# Refining a nanobody against an XRE family regulator

The starting design was a 124-residue nanobody modelled against an XRE family transcriptional regulator from the Rhizobium/Agrobacterium group, or possibly one domain of it.

Target: MSKSLSSAEHEQLIRMITRKRHAAGYTQEYVSKAIGQHQSYMAKLETGQRRLDVVEYIAISKVIGFDPAAELQVLATQFDLASFRG

Starting nanobody: QVQLVESGGGLVQAGGSLKVSCAASGRTSSINVTAWFRQAPGKEREFVSGIFSDGSTHYADSVKGRFTISRDNTKNTVSLQMDSLKPEDTAVYYCAAFVLPPGSSSPFNVEVYWGQGTQVTVSS

Folding the sequences together gives this model.
Amino acid sequence: MSKSLSSAEHEQLIRMITRKRHAAGYTQEYVSKAIGQHQSYMAKLETGQRRLDVVEYIAISKVIGFDPAAELQVLATQFDLASFRG
Amino acid sequence: QVQLVESGGGLVQAGGSLKVSCAASGRTSSINVTAWFRQAPGKEREFVSGIFSDGSTHYADSVKGRFTISRDNTKNTVSLQMDSLKPEDTAVYYCAAFVLPPGSSSPFNVEVYWGQGTQVTVSS
């Protein structure tokens, strides 16, 4: 079983978040500080160095300002979960 | 709890200036960042500018050099000075406070409070 950090599905999730951050004009440092984390938090997340749980995802969506449920619906239509076996 | 009230919106000619303000009340000491968002008809709400409790500021690329965010701690007020306004700046402007509650065991427990919004209209 591959961990979620290395999956194509995790990469799609992170790519969506990165796109939303860029479109809004945020630096990685700004988002990290706004959710109360160390300034490197977003950089580590966006380079695949850490997991993203649902609580973290929701906090990021609040700061960047996107609808977390709507974006998850889009990602779910793209996921091939046969490769995410446990 | 935090209450936010925006003011200062209105109608202005393109190239003009306008200042919007956000007055905060309640448990304001826990605010980590106060930010301005805007929403034009038929579009998603987008980030405009924010000011952190440590005084650092951030701007969306579309407003850099034209907008200035500032804070008056004696009045618990955050203001956005908008210069060189363009018709595409027309939107409802919302103030938001991002609060990190003290004593929380969750490192990601951010609370968001929104004002009711103030209309800014830039005529061509």

Numbering runs sequentially along each chain, without an antibody scheme. Every structure here, and every gain or loss in binding, was computed rather than measured.

The nanobody's CDR2 lay along the target helix carrying Y30, K33 and A34, with F52 against all three and D54 forming a salt bridge to K33. N32 in CDR1 hydrogen-bonded to that helix's backbone, while framework F47 covered target Y26 and Y30. CDR3 reached a neighbouring surface, setting F108 among target I35, Q37, Y41 and E56, and V110 beside A59 and K62.

Each variant was built on the best design so far, the incumbent, and compared with it. All changes were to the nanobody.

## CDR2 beside target Y30

The first change was H58→Y. The histidine had rested on target Y26 and Y30 and hydrogen-bonded to the backbone of G25. Benchmarked against the start, the variant ranked higher for predicted binding and became the incumbent. Tyrosine lay against target E29, Y30 and K33 and hydrogen-bonded to E29, suggesting that a longer ring with a polar tip suited this helix. Elsewhere, nanobody V33 met target A34, nanobody F37 met Y26, and F47 gained a backbone hydrogen bond with target A24.

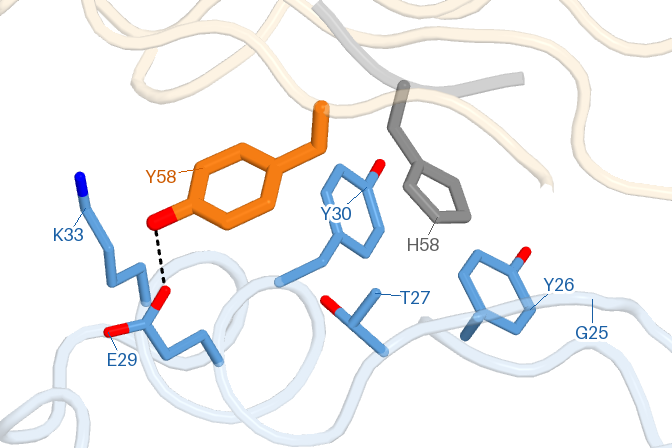
H58→Y near target Y26, E29, Y30 and K33, with the old side chain gray, the new one orange and target residues blue. Dashes in these pictures mark polar contacts in a single prediction; the text follows the consensus of the predictions, so the two can differ.

## CDR3 and the helix bearing target E56 to V63

G50→P/F98→I changed a CDR2 glycine that grazed target Y30 and a CDR3 ring that leaned on V63. Predicted binding worsened. Proline met Y30 and isoleucine reached target A34 and V63, but the backbone hydrogen bonds from F47 to target A24 and V110 to target K62 disappeared. Proline's rigidity may have disturbed the fit, though neither change was tested alone.

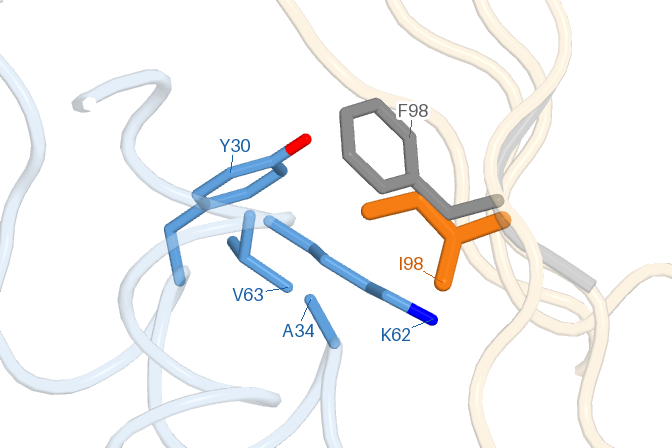
F98→I beside target Y30, A34, K62 and V63.

Next came F108→Y/V112→D. F108 had nestled among target I35, Q37, Y41, E56 and A59, while V112 lay against K62. With this pair, the binder was predicted to hold the target less firmly. Tyrosine contacted only target V55 and E56, and aspartate scarcely reached K62 despite their opposite charges. The added hydroxyl may have fitted poorly in a partly hydrophobic recess.

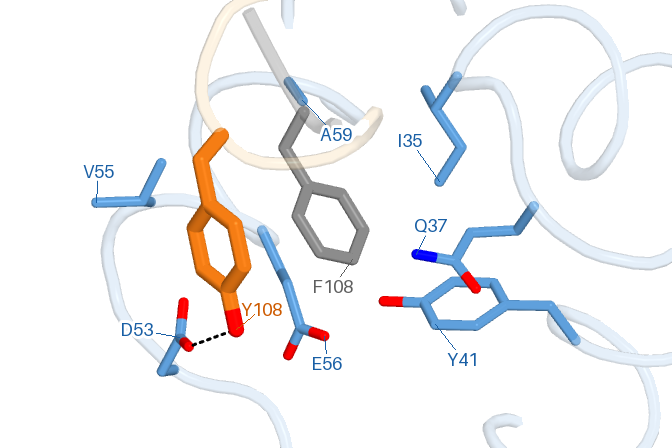
F108→Y among target I35, Q37, Y41, V55, E56 and A59.

S106→G/F108→L altered the same ring along with a serine that brushed target V55. This variant's computed binding was weaker than the incumbent's. Leucine touched only V55, while glycine skimmed target I35 and Q37. A smaller side chain probably could not fill the recess, and glycine may also have loosened the loop.

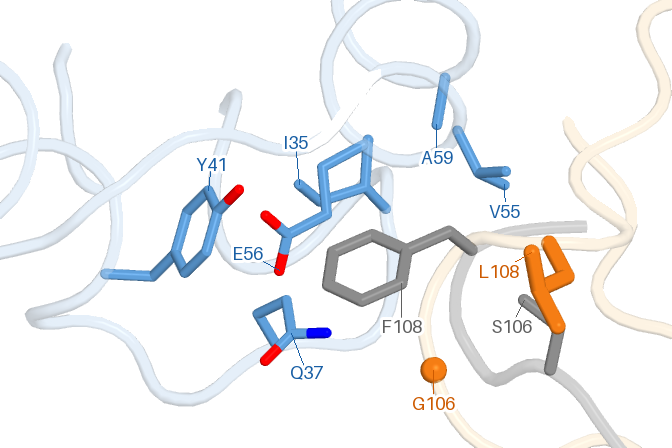
S106→G/F108→L near target I35, Q37, Y41, V55 and E56.

## The loops around target K33 and A34

F52→D replaced the CDR2 ring covering target Y30, K33 and A34. The variant ranked far below the incumbent for predicted binding. It could not be placed reliably on the target, so its contacts were unknown. With the surrounding loops unchanged, a nearby lysine apparently did not compensate for trading a nonpolar surface for a charge.

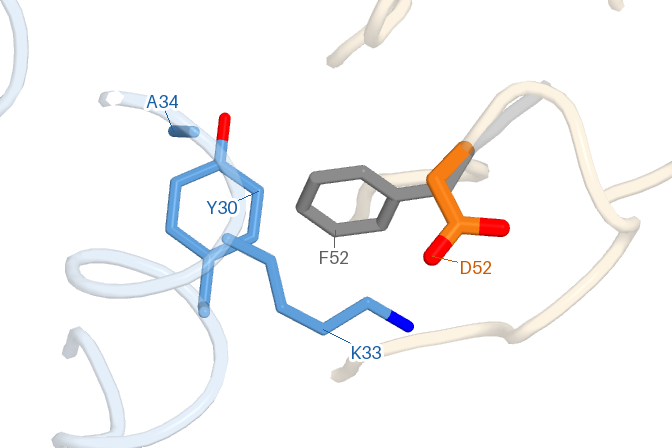
F52→D, laid onto the incumbent's pose, beside target Y30, K33 and A34.

N32→P/F52→L changed that ring together with the CDR1 asparagine that hydrogen-bonded to the backbone of target K33 and A34. Modelled binding worsened sharply, and no dependable arrangement emerged. Proline cannot donate hydrogen bonds and leucine lacks a flat face, so either could have contributed.

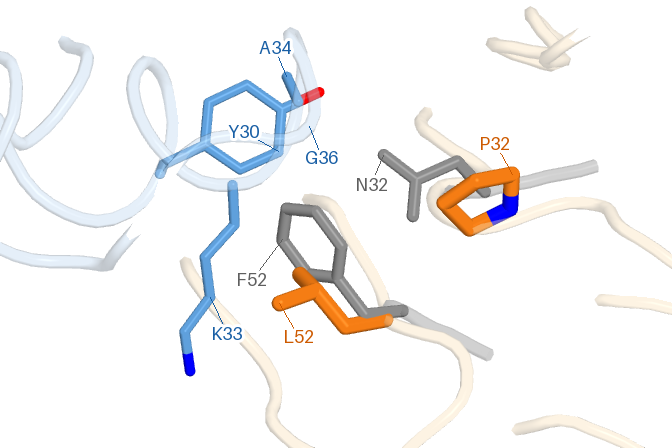
N32→P/F52→L near target Y30, K33, A34 and G36.

L100→A shortened a CDR3 residue that by now only brushed target A34, I35 and G36. The binder was predicted to hold the target far less firmly, and its placement became uncertain. Such light contacts did not explain the loss; a long side chain here may have helped shape the loop.

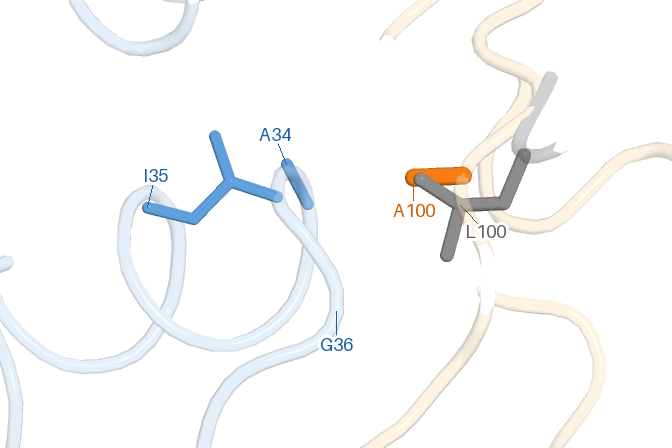
L100→A beside target A34, I35 and G36.

Y58→L replaced the tyrosine that lay against target E29, Y30 and K33 and hydrogen-bonded to E29. Computed binding was much weaker than the incumbent's, with no trustworthy model of the complex. Leucine offers neither a ring nor a polar tip, which suggested that hydrophobicity alone was insufficient here.

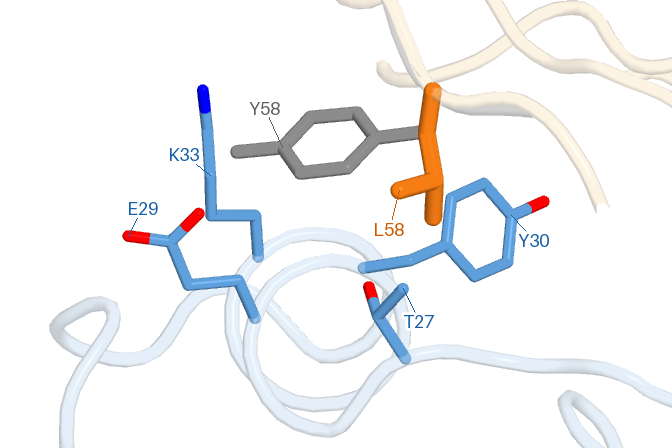
Y58→L, laid onto the incumbent's pose, near target E29, Y30 and K33.

D54→Y/Y58→R changed the same tyrosine and the aspartate paired with target K33. Against the incumbent, the variant ranked far lower for predicted binding, and its orientation was unresolved. Arginine could in principle pair with target E29, but the changes removed a salt bridge and put positive charge near K33, either of which might have been costly.

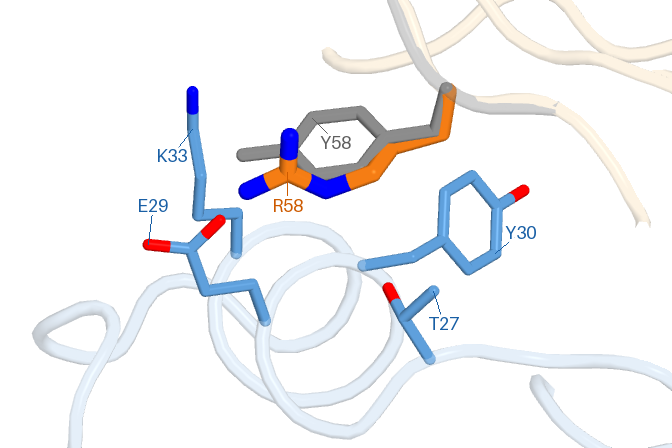
Y58→R, laid onto the incumbent's pose, near target E29, Y30 and K33.

F52→Y/S56→Y added a hydroxyl to the ring over target Y30, K33 and A34 and replaced a serine hydrogen-bonded to K33. Predicted binding fell steeply, leaving no credible binding arrangement. The extra bulk may have crowded CDR2 against the helix.

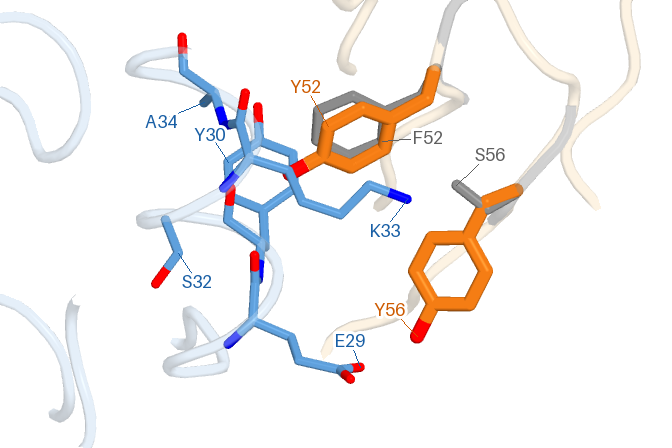
F52→Y/S56→Y, laid onto the incumbent's pose, near target E29, Y30, K33 and A34.

## CDR2 and CDR3 across the site

F98→V/S106→D changed two CDR3 residues, the ring against target V63 and the serine grazing V55. With these, the binder was predicted to hold the target more firmly, and the variant became the incumbent. Valine only brushed target A34 and V63, and aspartate remained at the margin of V55. The contacts did not explain the gain, and neither change could be credited alone.

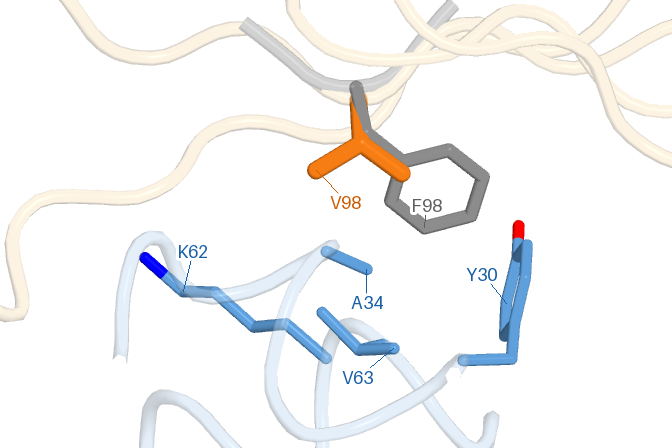
F98→V beside target Y30, A34, K62 and V63.

G50→Y/S56→E/V112→I altered the glycine near target Y30, the serine bonded to K33 and the valine against K62. This variant's modelled binding was far weaker than the incumbent's, and it found no reliable position. A tyrosine may not have fitted where glycine had sat, although the other changes could also have been responsible.

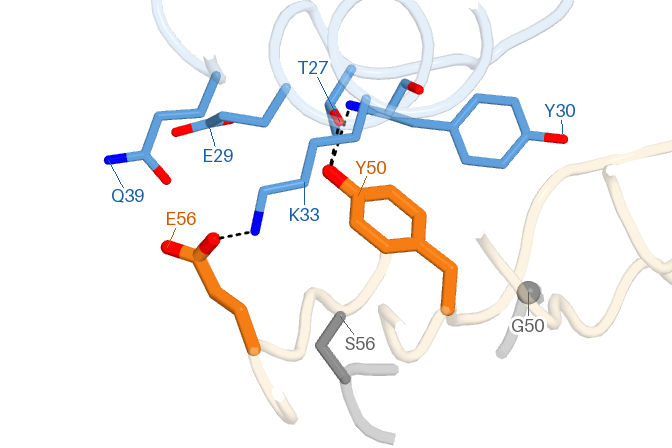
G50→Y/S56→E near target E29, Y30 and K33.

F52→W/V98→L/L100→Y enlarged the ring over target Y30, K33 and A34, plus two CDR3 residues in light contact around A34. The variant ranked far below the incumbent for predicted binding and gave no convincing complex. Crowding was a plausible cause, since all three sat near the same part of the target.

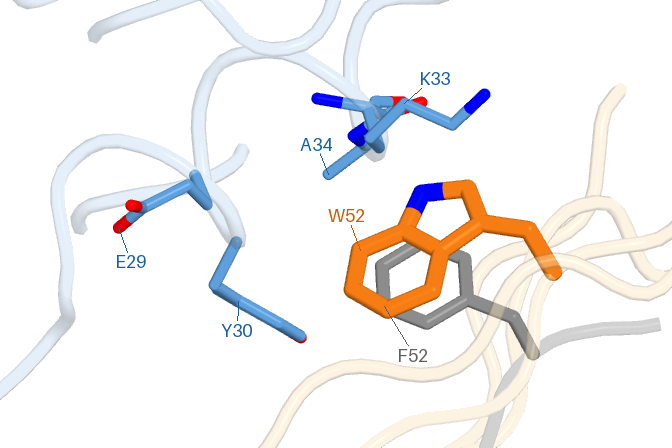
F52→W beside target E29, Y30, K33 and A34.

F52→D/L100→R/D106→S replaced that ring and the leucine brushing target A34, I35 and G36, while restoring serine near V55. Predicted binding improved, making this the incumbent. D52 lay against target K33, R100 made no consistent target contact, and S106 still grazed V55. Nanobody N32, V33 and A35 gained contacts with target A34, K33 and Y30, respectively. The hydrogen bonds from N32 and S56 to target K33 were lost, as was V112's contact with K62.

F52→D had been strongly disfavored alone, but it now sat alongside V98 and R100. Those residues may have let CDR1 settle closer to the helix and take over some of the ring's role, though no variant isolated their effects.

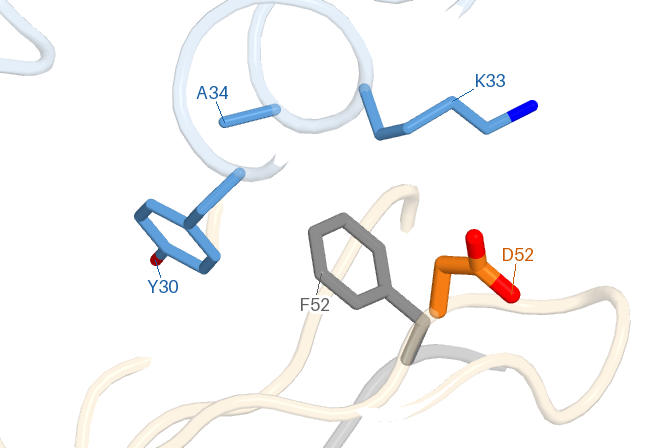
F52→D beside target Y30, K33 and A34.

N109→A/V110→I changed a CDR3 asparagine with no regular target contact and the valine that rested on target A59 and made a backbone hydrogen bond to K62. The binder was predicted to hold the target much less firmly, with no settled placement. Isoleucine may have been too large, or asparagine may have supported the loop.

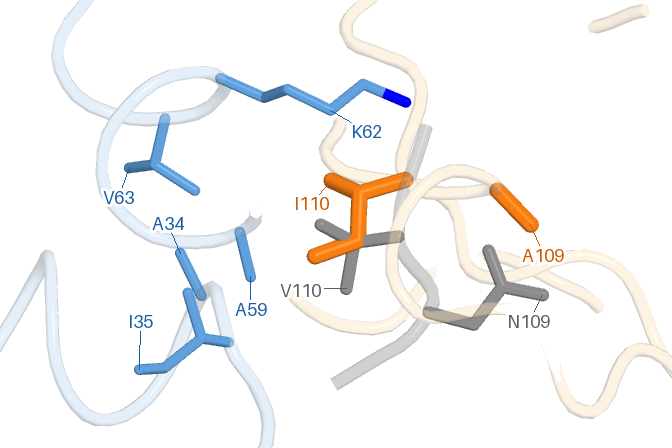
N109→A/V110→I near target I35, A59, K62 and V63.

D52→Q replaced the aspartate against target K33 with a longer, neutral side chain. Computed binding was far weaker than the incumbent's, and the complex could not be modelled with confidence. Without a ring at this position, the design may have depended on a short, negative side chain near the lysine.

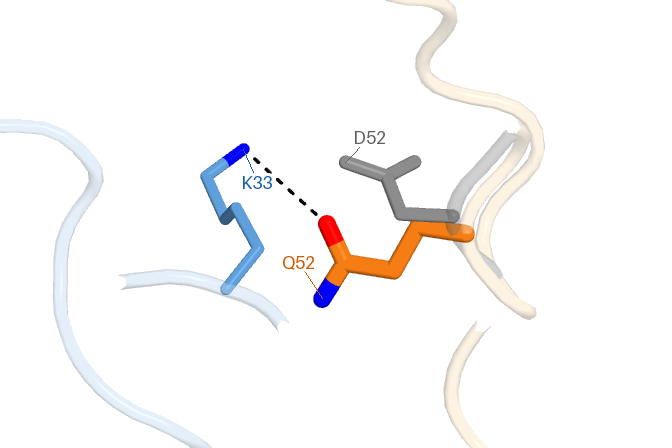
D52→Q beside target K33.

## What this target wants from a binder

The best design carried F52→D/H58→Y/F98→V/L100→R. Its predicted binding was far better than the start's, and its interface was modelled with confidence.

Final nanobody: QVQLVESGGGLVQAGGSLKVSCAASGRTSSINVTAWFRQAPGKEREFVSGIDSDGSTYYADSVKGRFTISRDNTKNTVSLQMDSLKPEDTAVYYCAAVVRPPGSSSPFNVEVYWGQGTQVTVSS

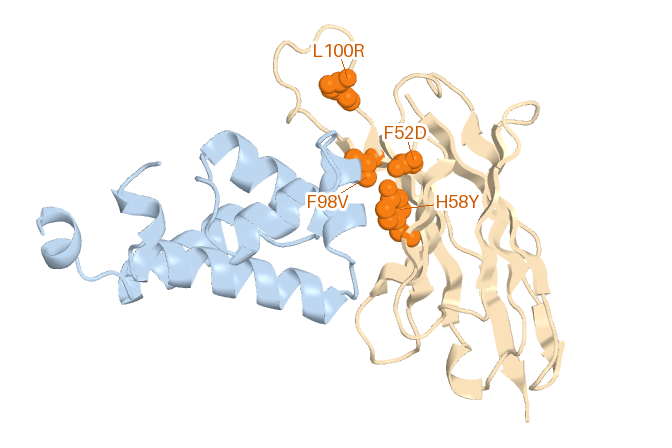
The final complex, with the target pale blue, the nanobody pale orange and side chains differing from the start shown as orange spheres.

Along the target's E29 to A34 helix, the predictions favored tyrosine at nanobody position 58 over histidine or leucine. It stayed against E29 and Y30, although its hydrogen bond was absent from the final model. D54 kept its salt bridge to target K33, nanobody N32, V33 and A35 fitted against the helix, and framework F37 and F47 covered target Y26. Position 52 depended on context: phenylalanine was preferred in the earlier setting, while aspartate was favored only in a design that also had V98 and R100.

In CDR3, the predictions favored keeping F108 in the recess formed by target I35, Q37, Y41, E56 and A59, with V110 beside A59 and its backbone bonded to K62. Position 100 accepted leucine or arginine, but shortening leucine to alanine was strongly disfavored.

The changes to avoid, on these predictions, were proline at nanobody positions 32 or 50, added bulk at 50, 52 or 56, and replacement of D54, F108 or V110. Those cautions came from combined changes, so they are less certain than the evidence against leucine at 58, alanine at 100 or glutamine at 52.